Scientist: The target is a putative bacterial pterin-4-alpha-carbinolamine dehydratase, and the binder is a nanobody, each numbered sequentially along its chain.

Target: MPTNIPPRLSQDEIHSALSSLNGWSYEQERNCLIKEFTFKGFYKTMGFVNAVAFIANKELHHPDLEVSYNKCVVRYQTHDAGGITVNDIKCAKAIEALEA

Starting design: QVQLVESGGGLVQPGGSLRLSCAASGFTFSESLMNWVRQPPGKGLEWVSDIHSNGYFSTYADSVEGRFTIIRDNDKKMVYLQMTSLKTEDTAVYYCARGVAYKKGGKRYLDLDYEGQGTQVTVSS

Backbone model:
Amino acid sequence: MPTNIPPRLSQDEIHSALSSLNGWSYEQERNCLIKEFTFKGFYKTMGFVNAVAFIANKELHHPDLEVSYNKCVVRYQTHDAGGITVNDIKCAKAIEALEA
Amino acid sequence: QVQLVESGGGLVQPGGSLRLSCAASGFTFSESLMNWVRQPPGKGLEWVSDIHSNGYFSTYADSVEGRFTIIRDNDKKMVYLQMTSLKTEDTAVYYCARGVAYKKGGKRYLDLDYEGQGTQVTVSS
């Protein structure tokens, strides 16, 4: 089923969503949710990256990633909406479930 | 002028269920983040739940998650709180409110408009 672009969240709704997430923040310049994940080394980092790729493909909604030896910065936004939508929140929560 | 009218409260036994209603007027309901808050006897306000304007995303306080469901009907300008598995700790006056409750430094801050009289929920044997 084709996905309609959900409405862009208001500032209050972004604050509500951030309160339900752990360690995510709002990056104003890119209008996105952002979280940095840290790992012991590159093998663990790339394992996390692959798990994120699985989630993104399942949700048909992909983040921007910055990957280094022991870090992965995950940024979520809905480019077609010009900001954060419920799709970004769902993906952020799915990624947090990897840490449970 | 903003008006929020809560109803559906009552006396119920532990383990029981209730559905609260909130009729809203005087603002653009379909664009508003809506909340339930409660005031237990002799205590301050406690945030319960919110629902985003499009109805597809909701959040809950830890104490009610899994037991309460917030629902909205934008056509009717209504917010509901479906409560199940009620406990004596749920006894409170319940208010619906427009606005946001956010966390800062481990504490939740309420930036909410709650204009109604509330509806009393009493959970007792």

How does the binder sit?

Colleague: All the structures and binding effects here are computed, not measured. The binder lies mainly along a target helix. Its Leu33 rests against target Asp12 and Glu13, Val100 against Asp12 and Ser16, and Thr59 against Ser20. Binder Asp50 and His52 hydrogen-bond to target Ser16, Ser53 to Glu13, and Lys103 to Ser19. Binder Phe57 spans target Ala17, Val86, Ile89 and Lys93.

Scientist: Does Arg108Tyr leave the target bound more firmly than the starting design does?

Colleague: No, far less firmly, by prediction. Binder Arg108 only grazes target Ser19, yet with tyrosine the binder has no reliable placement. That faint contact doesn't explain so large a loss.

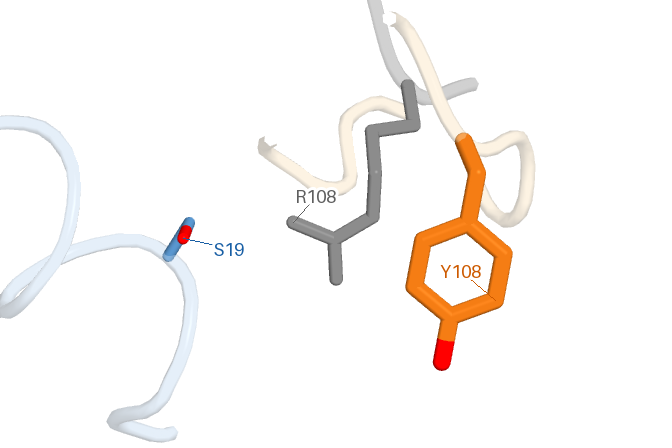
Arg108Tyr beside target Ser19, with the old side chain gray, the new one orange and target residues blue. Dashes in these pictures mark polar contacts in a single prediction; a bond that most other predictions lack is treated as absent in the text.

Scientist: How would you classify the effect of Asp50Ser on binding?

Colleague: Predicted binding is sharply decreased. Binder Asp50 hydrogen-bonds to target Ser16, and the serine design finds no convincing pose. Serine is shorter and uncharged, so it probably cannot replace the carboxylate as that hydroxyl's partner.

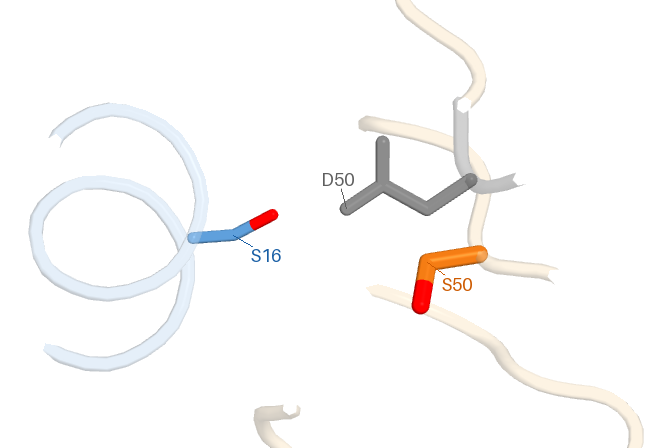
Asp50Ser beside target Ser16.

Scientist: Is binding diminished in the Leu33Ile design?

Colleague: Yes, greatly, in the prediction. Leucine lies against target Asp12 and Glu13, while isoleucine leaves the binder's position uncertain. The two are equal in size, so branching nearer the backbone may be the difficulty.

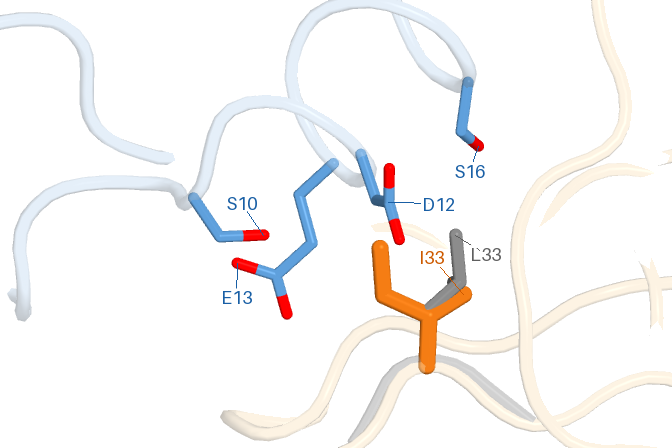
Leu33Ile laid onto the earlier pose, near target Asp12, Glu13 and Ser16.

Scientist: I'm curious whether His52Phe holds the target more firmly than the running best.

Colleague: Yes, it is predicted to, and it becomes the running best. Phenylalanine keeps histidine's contacts with target Leu9, Glu13 and Ser16 but gives up the Ser16 hydrogen bond, and binder Phe57 leaves target Ala17. A nonpolar ring plausibly suits the surface around Leu9 well enough to outweigh those losses.

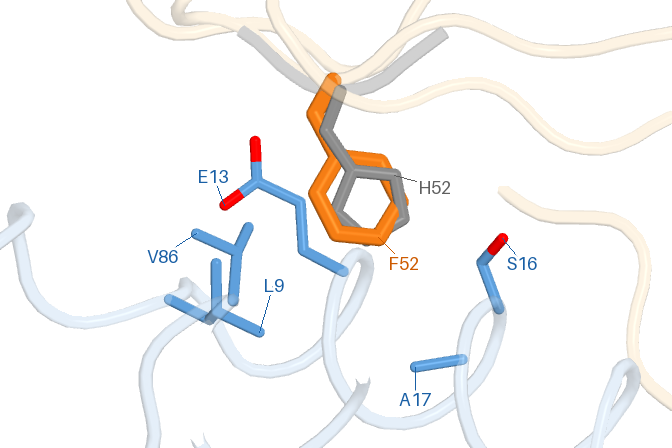
His52Phe among target Leu9, Glu13, Ser16, Ala17 and Val86.

Scientist: With Phe52 carried forward, is binding increased, decreased or unchanged by Tyr56Asp?

Colleague: Increased, as modelled, so this is the new running best. Tyrosine has no steady target contact, whereas aspartate meets target Val86, and binder Phe52 comes off target Ser16. A carboxylate is no obvious partner for valine, so the benefit may come from a smaller side chain letting the binder settle differently.

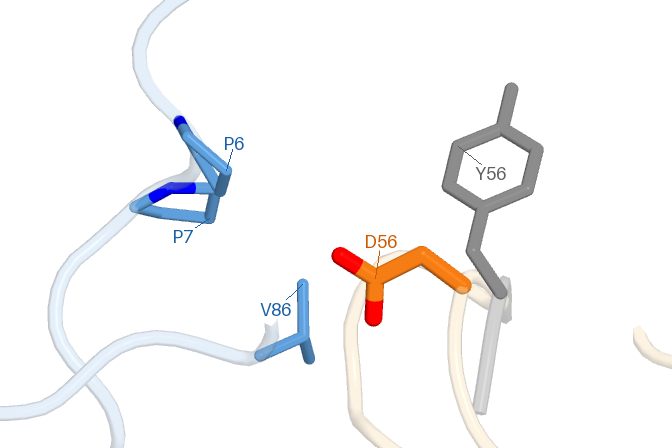
Tyr56Asp near target Pro6, Pro7 and Val86.

Scientist: On this background, does Leu33Ile diminish binding?

Colleague: Yes, predicted binding falls steeply. Isoleucine still touches target Asp12 and Glu13, but the binder loses Asp50's hydrogen bond to target Ser16, Phe52's contact with Val86 and Thr59's with Ser20. New contacts from binder Phe52 to target Ser16 and Tyr102 to His15 don't compensate. The altered branching seems to shift the whole interface.

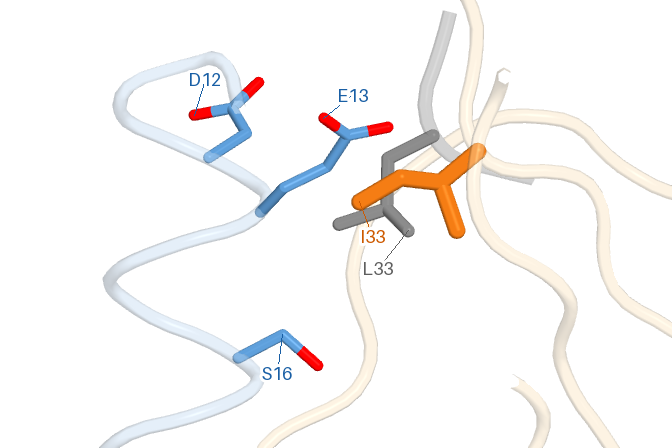
Leu33Ile beside target Asp12, Glu13 and Ser16.

Scientist: Does Asp50Thr give a firmer hold than the running best?

Colleague: No, a much weaker one is expected. Threonine only brushes target Ser16, without aspartate's hydrogen bond. Binder Val100 also loses that serine, and Phe52 moves from target Val86 to Ser16 and Ala17. Together with the serine design, this suggests that a small hydroxyl side chain cannot stand in for the carboxylate.

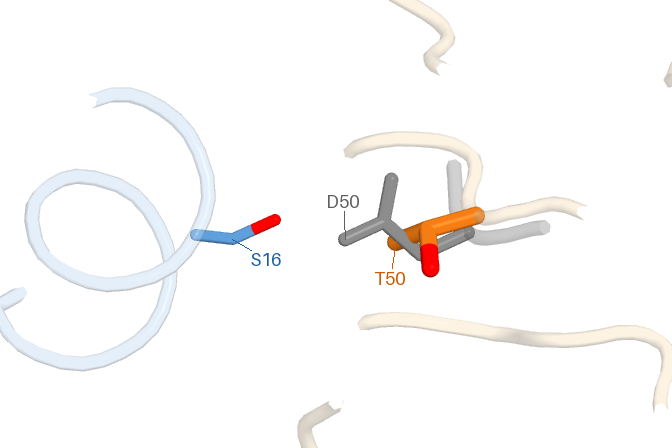
Asp50Thr beside target Ser16.

Scientist: Classify the effect of Phe52Asn on binding.

Colleague: Greatly decreased, by prediction. In the running best, Phe52 nestles against target Leu9, Glu13 and Val86; with asparagine, no dependable pose emerges. A small polar amide is probably poor cover for those two hydrophobic side chains.

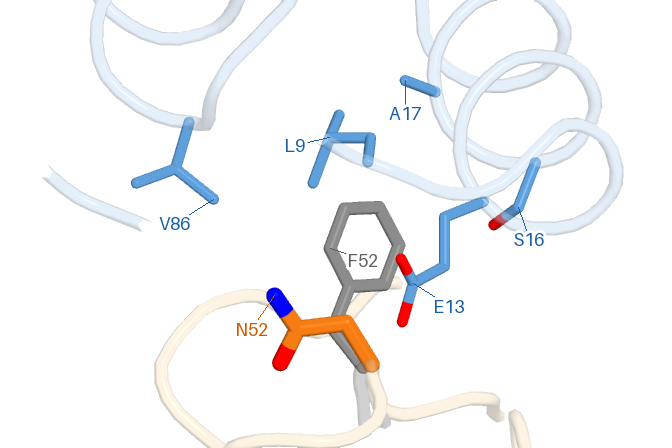
Phe52Asn laid onto the earlier pose, near target Leu9, Glu13 and Val86.

Scientist: Is binding diminished with Phe52Lys?

Colleague: Yes, computed binding is far weaker, and the binder cannot be placed with confidence. Lysine could in principle pair with target Glu13, but a flexible, charged chain apparently cannot replace the ring against Leu9 and Val86.

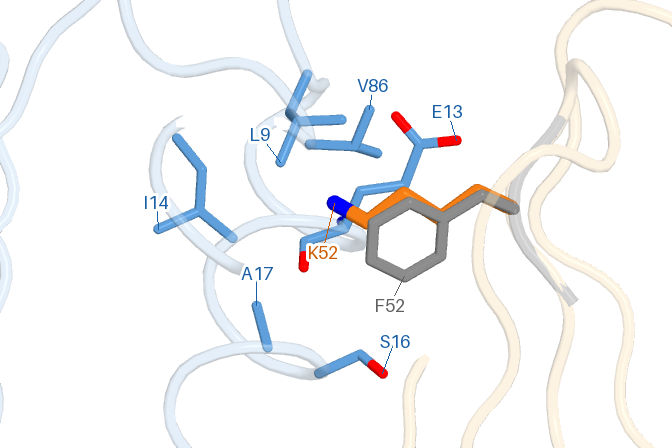
Phe52Lys laid onto the earlier pose, near target Leu9, Glu13 and Val86.

Scientist: Is the target held more firmly with Asp56Phe?

Colleague: No, less firmly in the prediction. Aspartate's contact with target Val86 goes, and phenylalanine finds no steady partner, although binder Phe52 gains target Ser16 and Ala17. A hydrophobic ring seems to offer little here, despite the nonpolar residues nearby.

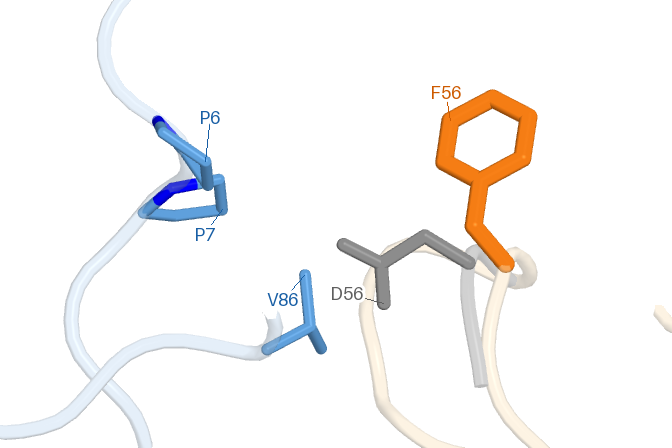
Asp56Phe near target Pro6, Pro7 and Val86.

Scientist: Does Asn54Ala increase binding, decrease it or leave it unchanged?

Colleague: It increases predicted binding, and Ala54 joins Phe52 and Asp56 in the running best. Both asparagine and alanine touch target Pro7, so the contacts alone don't explain the gain. A methyl group may suit proline's nonpolar ring better than an amide, which is costly to take out of water.

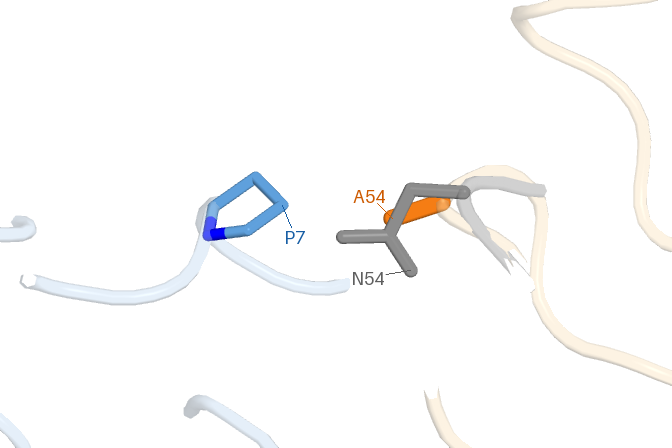
Asn54Ala beside target Pro7.

Scientist: Does the Phe52Trp design show diminished binding?

Colleague: Yes, a large drop is predicted. Tryptophan keeps target Leu9, Glu13 and Val86, adds Ala17 and Ile89, and hydrogen-bonds to Ser16. Those extra contacts don't account for a loss, though the larger ring may fit only with strain.

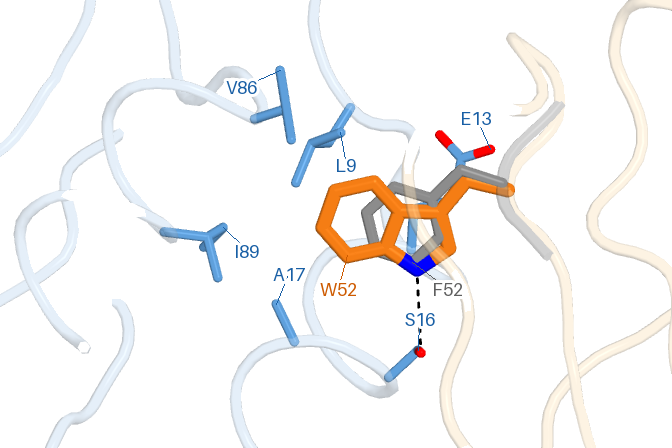
Phe52Trp among target Leu9, Glu13, Ser16, Ala17, Val86 and Ile89.

Scientist: I wonder whether Phe52Pro binds more firmly than the running best.

Colleague: No, far less firmly as modelled, with no trustworthy pose. Proline probably cannot span target Leu9, Glu13 and Val86 as phenylalanine does, and its constrained backbone may distort the binder locally.

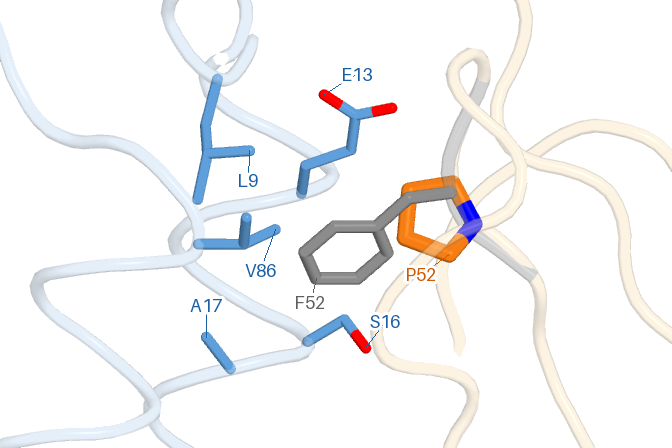
Phe52Pro laid onto the earlier pose, near target Leu9, Glu13 and Val86.

Scientist: How would you classify Tyr102Asn?

Colleague: Predicted binding is decreased. Tyrosine skims target His15 and Ser19, while asparagine skims only His15. The ring may give useful cover at the edge of the interface, though such light contacts make that tentative.

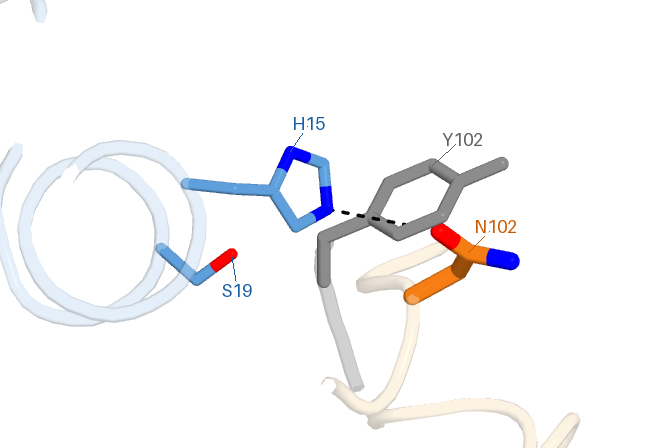
Tyr102Asn near target His15 and Ser19.

Scientist: Is binding diminished by Ala101Ser?

Colleague: No, it is expected to be about the same, and the running best keeps alanine. Alanine lightly touches target Ser19, and serine lightly touches Ser16 too. The added hydroxyl appears to find no real partner.

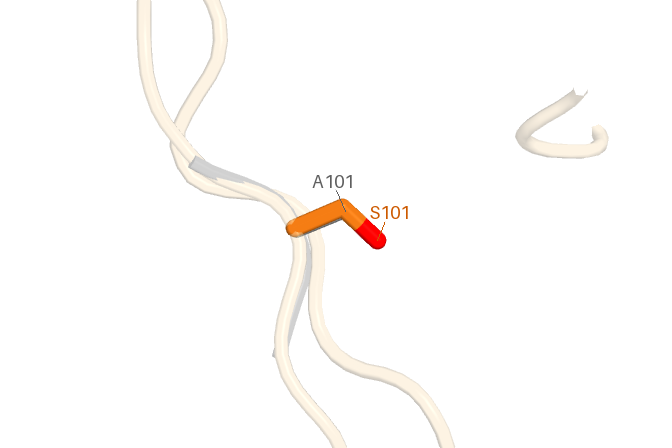
Ala101Ser, with no target residue close enough to be drawn.

Scientist: Does Phe52Arg leave the target more firmly bound?

Colleague: No, the predicted hold is far weaker, and the pose is unresolved. Phenylalanine's fit against target Leu9, Glu13 and Val86 is traded for a long, charged side chain. As with lysine, the nearby glutamate seems insufficient to make this patch welcome a positive charge.

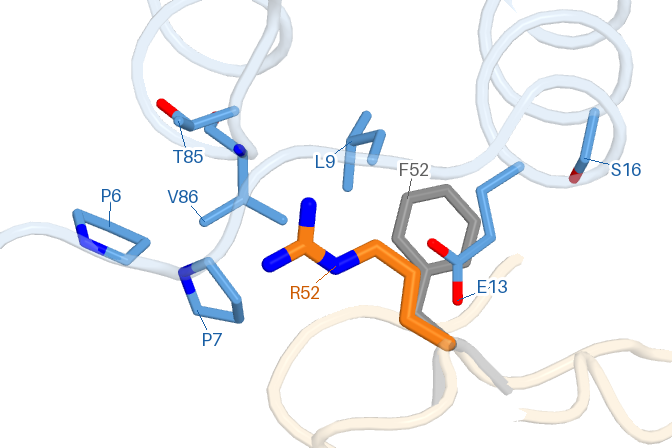
Phe52Arg laid onto the earlier pose, near target Leu9, Glu13 and Val86.

Scientist: Is binding increased, decreased or unchanged with Val100Pro?

Colleague: Heavily decreased, by computation. Valine contacts target Asp12 and Ser16, while proline keeps only Asp12, and binder Tyr102 gains target His15. The lost packing may matter, as may proline's restriction of the binder's loop.

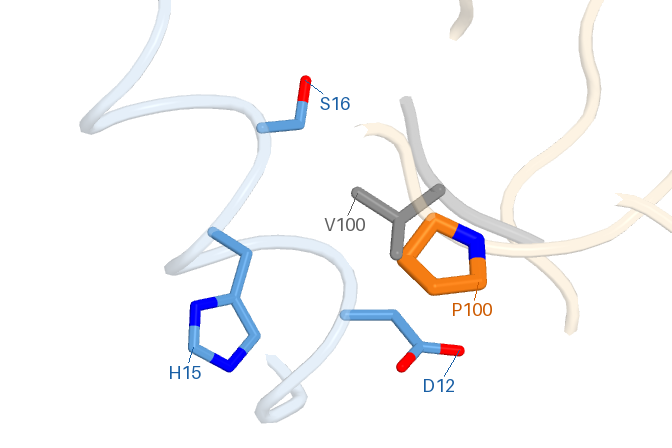
Val100Pro near target Asp12, His15 and Ser16.

Scientist: Is binding diminished in the Asp56Tyr design?

Colleague: Yes, restoring the starting tyrosine lowers predicted binding. It keeps aspartate's contact with target Val86 and adds Pro7, while binder Phe52 regains target Ser16. The contacts don't explain the decline, but it agrees with the other designs at this position, where the small, charged residue fares better than an aromatic one.

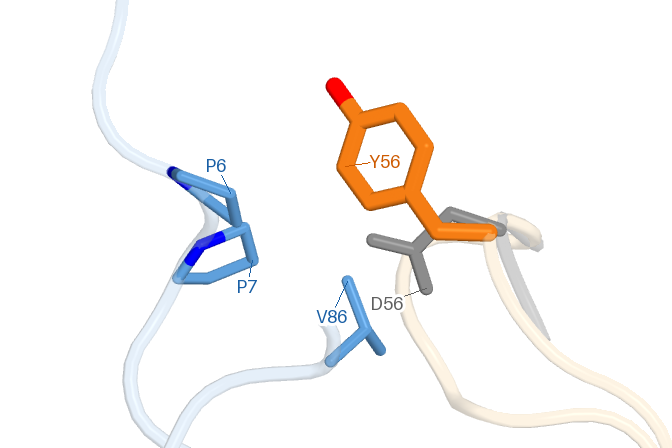
Asp56Tyr near target Pro6, Pro7 and Val86.

Scientist: Which design is best overall?

Colleague: The one carrying His52Phe, Asn54Ala and Tyr56Asp. It is predicted to bind far better than the start, and its interface is modelled with confidence.

Final design: QVQLVESGGGLVQPGGSLRLSCAASGFTFSESLMNWVRQPPGKGLEWVSDIFSAGDFSTYADSVEGRFTIIRDNDKKMVYLQMTSLKTEDTAVYYCARGVAYKKGGKRYLDLDYEGQGTQVTVSS

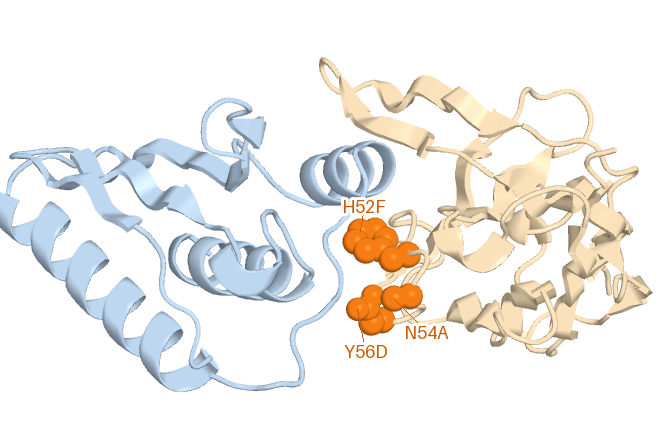
The final complex, with the target pale blue, the binder pale orange and the side chains that differ from the start as orange spheres.

Scientist: What does this target want from a binder?

Colleague: The predictions favor phenylalanine at binder position 52, against target Leu9, Glu13 and Val86. Beside it, they favor a small nonpolar alanine at 54 against target Pro7, and aspartate over an aromatic ring at 56 by target Val86. Along the helix, they favor keeping binder Asp50 for its hydrogen bond to target Ser16, and Leu33 and Val100 for their packing around target Asp12. Binder Tyr102 and Arg108 are worth keeping despite their faint contacts. Binder Ser53 and Lys103 supply further hydrogen bonds, and Phe57 and Thr59 further packing, though no substitution tests them.

The predictions disfavor polar, charged or oversized side chains at 52, proline at 52 or 100, serine or threonine at 50, and isoleucine at 33. Shape and chemical fit seem to matter more here than simply touching more of the target.